# Exploring substitutions in a nanobody against an SCP-2 protein

The target is an SCP-2 sterol transfer family protein from Micromonosporaceae.

Target sequence: MSHAADDDIEAFFDRVARFGYEPRLERTSGTMRFEIFDDQRADQETDHWLVTFSRGHLDASRGQHPADTVIRIDRATFRDLITGRANMVENWLRNRVQAFGAPTLLFQFWLIPGLFPGPPDADHPRDFVRRARR

Starting nanobody, numbered sequentially along the chain: QVKLEESGGGLVQAGRSLRLSCAASEHTFSNYIMGWFRQAPGKERESVAVISGDGSLISYADSVKGRFTISRDNAKKTLYLQMNSLKPEDTAVYYCAAVNLYDPYDRSWGQGTQVTVSS

Predicted complex (target, then binder):
């Protein structure tokens, strides 16, 4: 069972599993497994999370299952991504997010509206000292 | 491969402003996630700001929040960086970067444009 150290990551994948349908991914099917490791704590287990896309429907489950693409990412970086403190493009360009297989699902996943935190008003960016959450 | 060309760099006094532009070669500019990065002498290239294809997701480095604004004009295939309240520590070569959302191996850096901020 999940405990305090991994509750935020488990909560994120629970949100993925309950997300339902993304119409922009209607023609998308495939599997992507996150391997979330901890460089600085050798005694920490690598966490494995499978994300399944079935014609725009999402599901997520824990486990080291076969997948079309495997994403290796450090735990601290993953937490920064799911809380909006880090950007996927920056981390991809710096090789802090590595893909084994085609990374297309990763970027499509990251851009699903409402799944990752992000700034709400990019058309008129008047306040870059970031917004209070609503 | 998308081709990128930066412009707008130069020498400015601290406290003043500059606006950088990055022109892209590809017809479907909105497919590209874009960013500005910078590299000071003897330092690693660092992220300044990143913007998603439709502009709905923006991220800034803490050192530039409140001073710099990233934006894009997809009709003109151009990325911008408005740099206000410039400081000597902003001195660097500034690079535009692009990653195609639908083919992330289609990615590119621009040639860079020098920004020098004098005290």
């Amino acid at each position: 069972m999940s405990h305090a150290a991994d509750d935020d990551i488990e909560a994120f994948f629970d949100r993925v599993a309950r997300f339902g349908y993304e119409p922009r991914l209607e023609r998308t099917s495939g599997t992507m497994r996150f391997e979330i490791f901890d460089d600085q704590r050798a005694d920490q287990e690598t966490d494995h999370w499978l994300v399944t896309f079935s014609r725009g429907h999402l599901d997520a489950s824990r486990g080291q299952h076969p997948a079309d693409t495997v994403i290796r990412i450090d735990r601290a970086t993953f937490r920064d991504l799911i809380t909006g403190r880090a950007n996927m493009v920056e981390n991809w360009l710096r090789n802090r997010v590595q893909a084994f297989g085609a990374p297309t699902l990763l970027f499509q996943f990251w851009l699903i509206p409402g799944l990752f935190p992000g700034p709400p008003d990019a058309d008129h960016p008047r306040d870059f000292v970031r917004r209070a959450r609503r | 491969q998308v081709k990128l060309e930066e412009s707008g760099g130069g020498l400015v006094q601290a406290g003043r402003s500059l606006r950088l532009s990055c022109a892209a070669s590809e017809h479907t500019f909105s497919n590209y996630i874009m960013g500005w990065f910078r590299q000071a002498p003897g330092k690693e290239r660092e992220s300044v700001a990143v913007i998603s294809g439709d502009g709905s997701l923006i991220s800034y480095a803490d050192s530039v929040k409140g001073r710099f604004t990233i934006s894009r004009d997809n009709a003109k295939k151009t990325l911008y960086l408005q740099m206000n309240s410039l400081k000597p520590e902003d001195t660097a070569v500034y690079y535009c970067a692009a990653v195609n959302l639908y083919d992330p191996y289609d990615r590119s850096w621009g040639q860079g444009t020098q920004v020098t901020v004098s005290s």

All structures and binding effects here are computed rather than measured, so they could be mistaken.

## Pro104 to Tyr, Arg107 to Leu

In the binder's CDR3 loop, Pro104 rests against target Trp92 and Pro103, while Arg107 grazes Trp92. Could you tell me whether these substitutions improve predicted affinity?

Result: No, predicted affinity drops, and the starting design remains the current lead. The mutant has no reliable pose, so contacts cannot explain the loss.

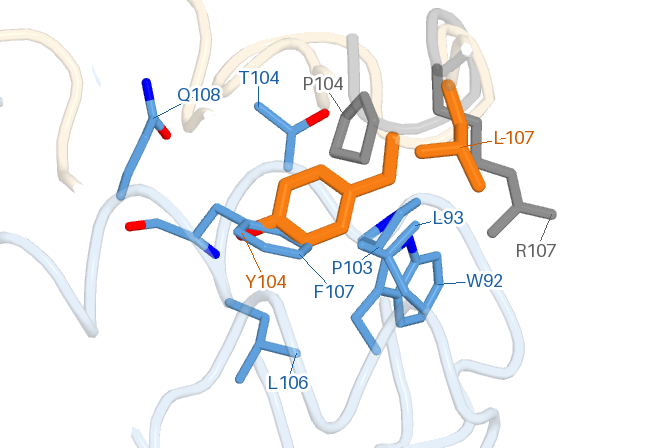
Pro104 to Tyr and Arg107 to Leu near target Trp92 and Pro103, with old side chains gray, new ones orange and target residues blue. Each close-up shows one of several predicted models, with close polar atoms joined by dashes; the description keeps to bonds found in a majority of the models.

## Tyr105 to Asp, Arg107 to His

CDR3's Tyr105 has no steady partner, and Arg107 only brushes target Trp92. Should this pair be avoided?

Result: Yes, predicted binding drops. The mutant's placement is uncertain, leaving the cause open.

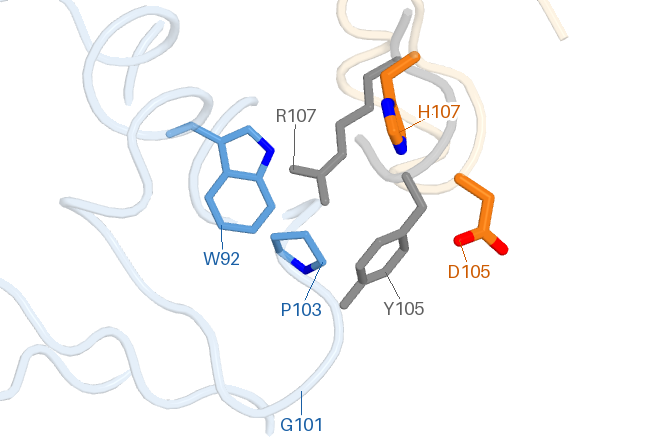
Tyr105 to Asp and Arg107 to His, overlaid near target Trp92 and Pro103.

## Leu101 to Ile, Pro104 to Ala

CDR3's Leu101 touches target Phe107, and Pro104 meets target Trp92 and Pro103. True or false: these substitutions weaken predicted binding.

Result: False, predicted binding strengthens, and this mutant becomes the current lead. Both positions keep their partners in a shifted pose, and Ile101's backbone adds hydrogen bonds to target Thr104. Removing proline's constraint may let the loop resettle, but neither substitution is tested alone.

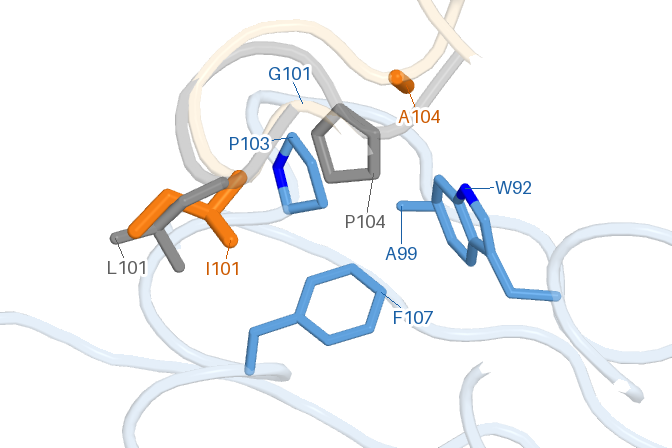
Leu101 to Ile and Pro104 to Ala, overlaid near target Trp92, Pro103 and Phe107.

## Ser59 to Tyr, Arg107 to Ser

CDR2's Ser59 skims target Phe128. Binder Arg107 now lies along target Trp92 and Leu93, hydrogen bonding to Asn95 and the Trp92 backbone. Gain, loss or no change from this pair?

Result: A predicted loss. Tyr59 reaches target Trp110 and binder Ile33 gains target Val89, but Ser107 loses arginine's hydrogen bonds and most of its packing, which may outweigh those additions.

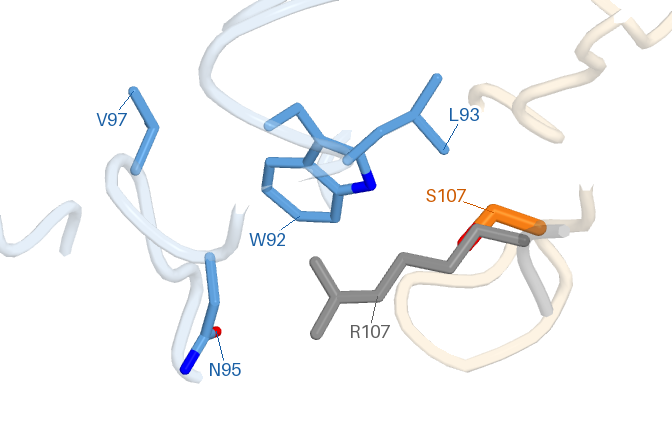
Arg107 to Ser beside target Trp92, Leu93 and Asn95.

## Ile101 to Leu, Arg107 to Lys

Binder Ile101 engages target Thr104 and Phe107, while Arg107 holds target Trp92, Leu93 and Asn95. So if I introduce both substitutions, does binding go down?

Result: No, it is predicted to hold steady, and the current lead stays. The pose shifts and binder Leu57 picks up target Arg24. Both replacements preserve the old contacts, probably because their chemistry is so similar.

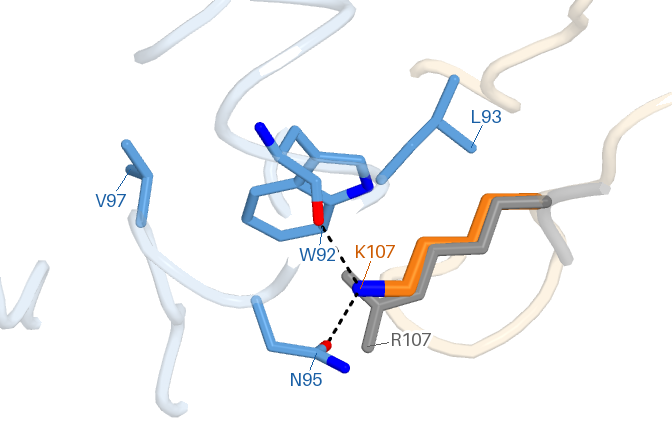
Arg107 to Lys beside target Trp92, Leu93 and Asn95.

## Leu57 to Tyr

CDR2's Leu57 sits against target Leu111 and Phe128. With tyrosine here, would you call the binder stronger or weaker?

Result: Stronger, by prediction, making this the current lead. Tyr57 contacts target Trp110 and Leu111, although binder Ser47 loses target Asn87. The broad ring plausibly suits this aromatic, hydrophobic patch.

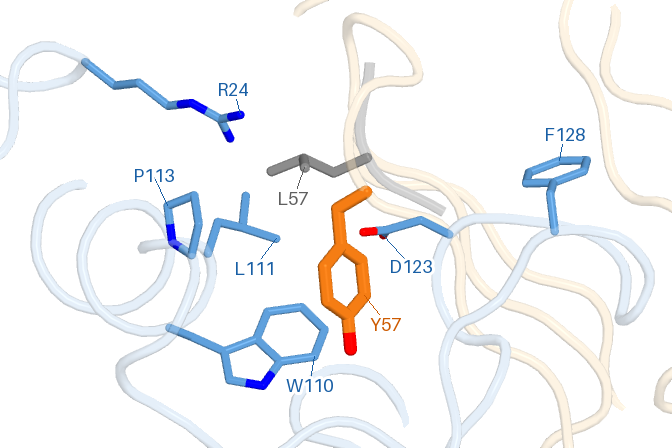
Leu57 to Tyr among target Trp110, Leu111 and Phe128.

## Arg107 to His

Binder Arg107 spans target Trp92, Leu93 and Asn95. Could you tell me whether histidine improves affinity?

Result: No, predicted affinity drops sharply. The pose moves, and His107 merely grazes target Leu93. Histidine seems too short to maintain arginine's hydrogen bonds.

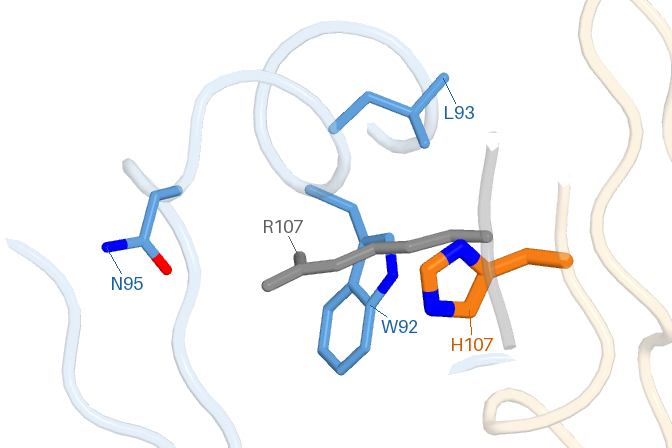
Arg107 to His beside target Trp92, Leu93 and Asn95.

## Asn100 to Phe

CDR3's Asn100 makes only glancing contact with target Pro103. Should phenylalanine be avoided here?

Result: Yes, predicted binding falls steeply, with no dependable pose. Contacts do not explain this, though asparagine may support the loop's shape.

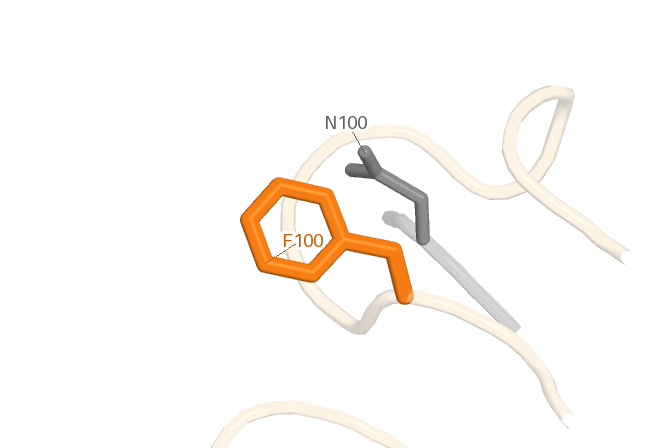
Asn100 to Phe, with no target residue close enough to draw.

## Ser56 to Tyr, Ile101 to Ser

CDR2's Ser56 brushes target Arg24, while Ile101 engages target Thr104 and Phe107. True or false: this pair weakens predicted binding.

Result: True, it is predicted to become much weaker. Tyr56 hydrogen bonds to target Arg24 and touches Phe128, and binder Ser47 regains target Asn87. Ser101 keeps the backbone bonds but loses target Phe107, suggesting that this hydrophobic contact matters more than the gains.

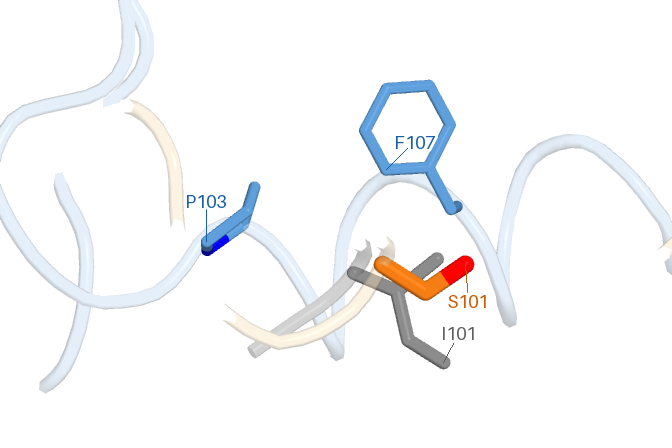
Ile101 to Ser near target Pro103 and Phe107.

## Tyr57 to Pro, Arg107 to Gly

Binder Tyr57 covers target Trp110 and Leu111, and Arg107 reaches target Trp92, Leu93 and Asn95. Gain, loss or no change from replacing both?

Result: A large predicted loss. Pro57 has no steady partner and Gly107 scarcely reaches target Leu93, so the mutant probably gives up two anchors.

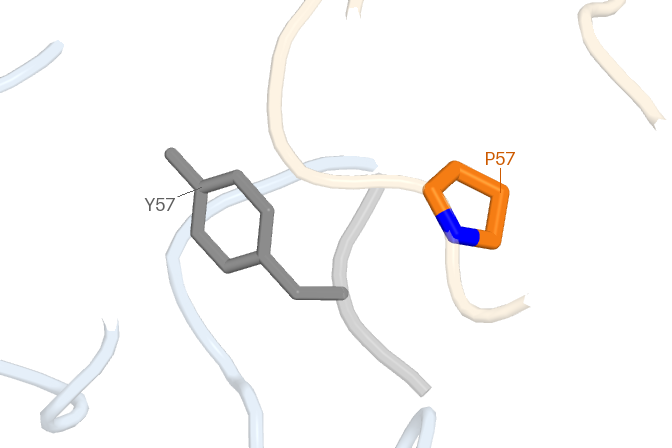
Tyr57 to Pro, overlaid with no target residue close enough to draw.

## Ile33 to Asp, Ser56 to Arg

CDR1's Ile33 nestles among target Val89, Phe107 and Trp110, while Ser56 skims target Arg24. So if I make these substitutions, does binding go down?

Result: Yes, predicted binding plunges, and no trustworthy pose emerges. Burying aspartate's charge in a hydrophobic patch is a plausible cause, though Arg56 may contribute.

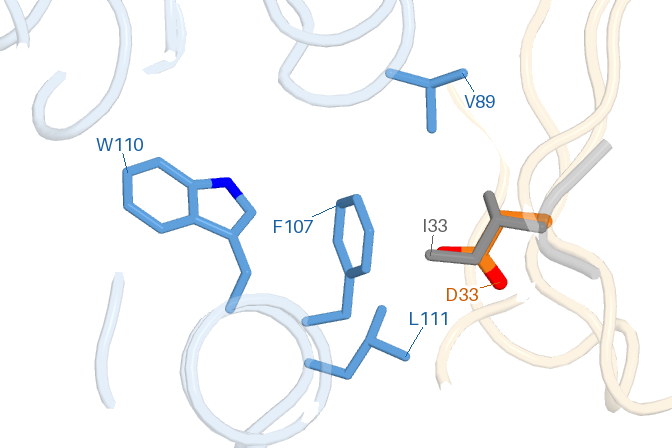
Ile33 to Asp among target Val89, Phe107, Trp110 and Leu111.

## Tyr57 to Phe, Arg107 to Gln

Binder Tyr57 leans on target Trp110 and Leu111, and Arg107 hydrogen bonds to target Trp92 and Asn95. Would you call this mutant stronger or weaker?

Result: Much weaker, by prediction. Without a reliable pose, losing tyrosine's hydroxyl and losing arginine's reach both remain possible causes.

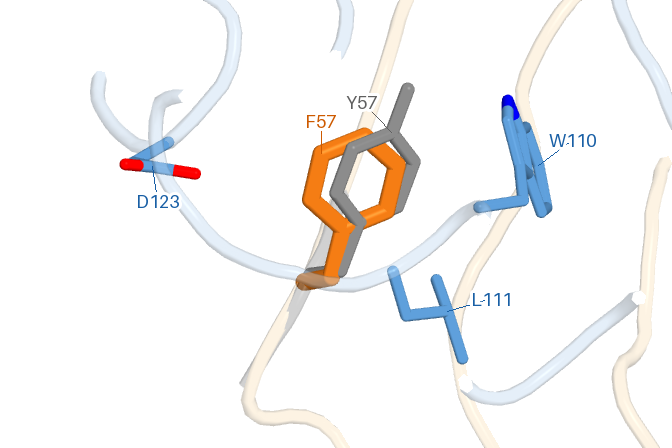
Tyr57 to Phe, overlaid near target Trp110, Leu111 and Asp123.

## Ala104 to Pro, Arg107 to His

Binder Ala104 touches target Trp92 and Pro103, while Arg107 engages target Trp92, Leu93 and Asn95. Could you tell me whether this pair improves affinity?

Result: Yes, predicted affinity improves greatly, and this becomes the current lead. In a shifted pose, Pro104 keeps alanine's partners, adding target Phe107 and a backbone hydrogen bond to Trp92. His107 rests on target Leu93, and binder Ser47 hydrogen bonds to target Asn87 and Glu90. Binder Ile101 gains target Leu111, while it and Tyr102 release target Thr104.

Since His107 alone does poorly, Pro104 accounts for the rescue. Its rigid ring may favor a pose that no longer needs arginine's bonds.

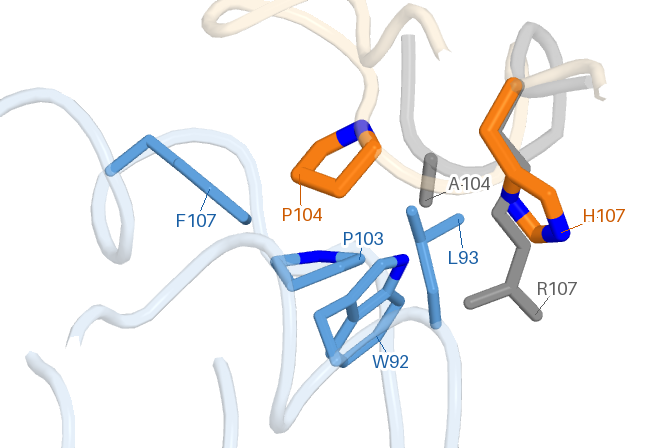
Ala104 to Pro and Arg107 to His, overlaid near target Trp92, Leu93, Pro103 and Phe107.

## Tyr102 to Phe, Pro104 to Asp

CDR3's Tyr102 meets target Gln108, and Pro104 fits against target Trp92, Pro103 and Phe107. Should these substitutions be avoided?

Result: Yes, predicted binding drops heavily, and the pose is uncertain. Aspartate probably suits those nonpolar rings poorly, though its effect is not isolated.

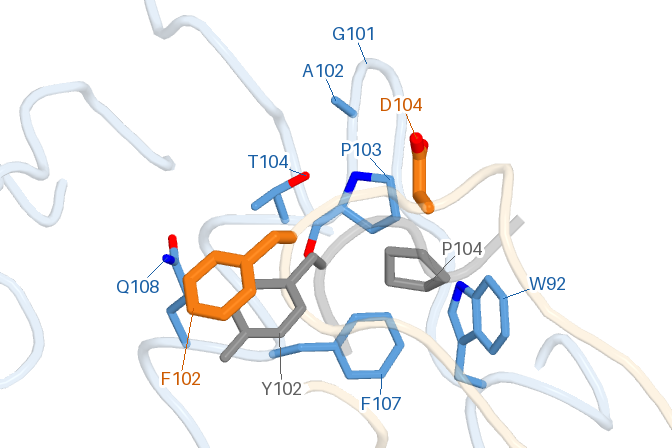
Tyr102 to Phe and Pro104 to Asp near target Trp92, Pro103, Phe107 and Gln108.

## Tyr57 to Leu, Pro104 to Ala

Binder Tyr57 contacts target Trp110 and Leu111, while Pro104 contacts target Trp92, Pro103 and Phe107. True or false: this pair weakens predicted binding.

Result: True, modelled binding becomes far weaker. As the pose shifts, Leu57 trades target Trp110 for Val129, and Ala104 loses target Phe107 and the Trp92 hydrogen bond. Binder Ile101 recovers its bonds to target Thr104, but binder Ile33 and Phe37 shed contacts, suggesting a looser hydrophobic fit overall.

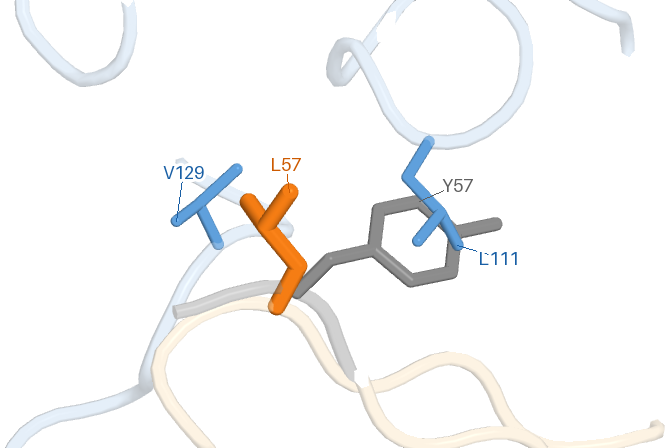
Tyr57 to Leu, overlaid near target Leu111 and Val129.

## Val99 to Tyr, Tyr105 to Ile

CDR3's Val99 sits among target Trp92, Leu93 and Phe107. Binder Tyr105 now touches target Trp92 and Pro103 and hydrogen bonds to Ala99's backbone. Gain, loss or no change from this pair?

Result: A large predicted loss, with no dependable pose. Tyr99 may be too bulky, and Ile105 lacks a hydroxyl for hydrogen bonding.

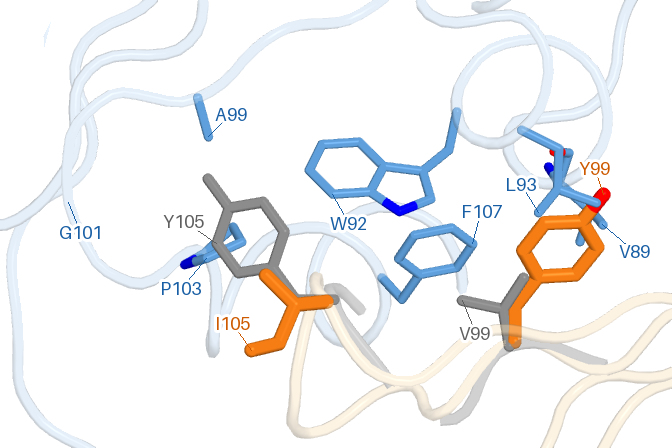
Val99 to Tyr and Tyr105 to Ile, overlaid near target Trp92, Leu93, Ala99 and Phe107.

## Val99 to Ser, Tyr102 to His

Binder Val99 contacts target Trp92, Leu93 and Phe107, while Tyr102 touches target Gln108. So if I introduce both, does binding go down?

Result: Yes, predicted binding falls sharply, and the placement is unclear. Small, polar serine may leave the hydrophobic patch poorly filled, though His102 could share responsibility.

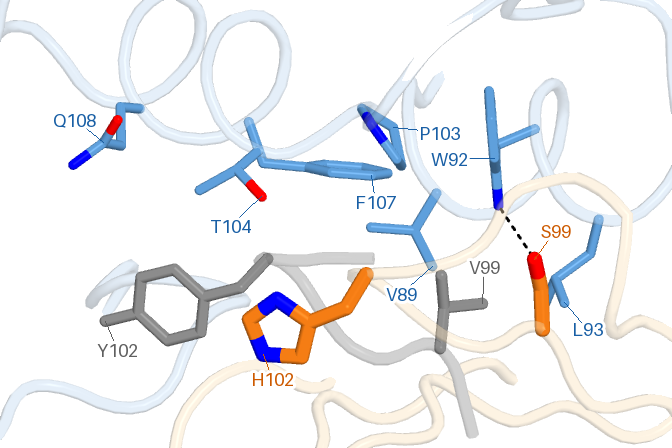
Val99 to Ser and Tyr102 to His near target Trp92, Leu93, Phe107 and Gln108.

## What this target wants from a binder

The best design carries Leu57 to Tyr, Leu101 to Ile and Arg107 to His, and is predicted to bind far better than the start.

Final sequence: QVKLEESGGGLVQAGRSLRLSCAASEHTFSNYIMGWFRQAPGKERESVAVISGDGSYISYADSVKGRFTISRDNAKKTLYLQMNSLKPEDTAVYYCAAVNIYDPYDHSWGQGTQVTVSS

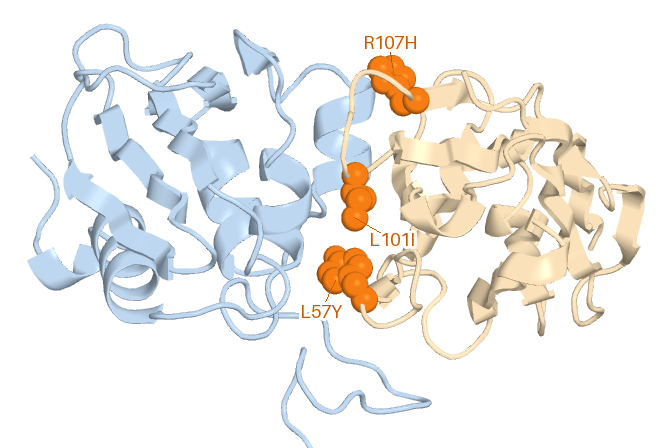
The final complex, with the target pale blue, the binder pale orange and side chains that differ from the start as orange spheres.

The predictions favor covering the target's hydrophobic helical surface: Val89, Trp92, Leu93, Phe107, Trp110 and Leu111. The binder does this with aliphatic Ile33, Val50, Val99 and Ile101 and aromatic Phe37, Tyr57, Tyr105 and Trp109. Polar contacts supplement these, with binder Ser47 bonding to target Asn87 and Glu90, and binder Glu44 forming a salt bridge with target Arg94.

Binder positions 104 and 107 are best chosen together. With Ala104, the predictions favor long, positive arginine or lysine at 107, but Pro104 with His107 does best.

They disfavor mutants that put charged or small polar side chains at binder positions 33, 99, 101 or 104, although that evidence comes from paired substitutions. They also argue against replacing Asn100 with phenylalanine, even though that position hardly meets the target.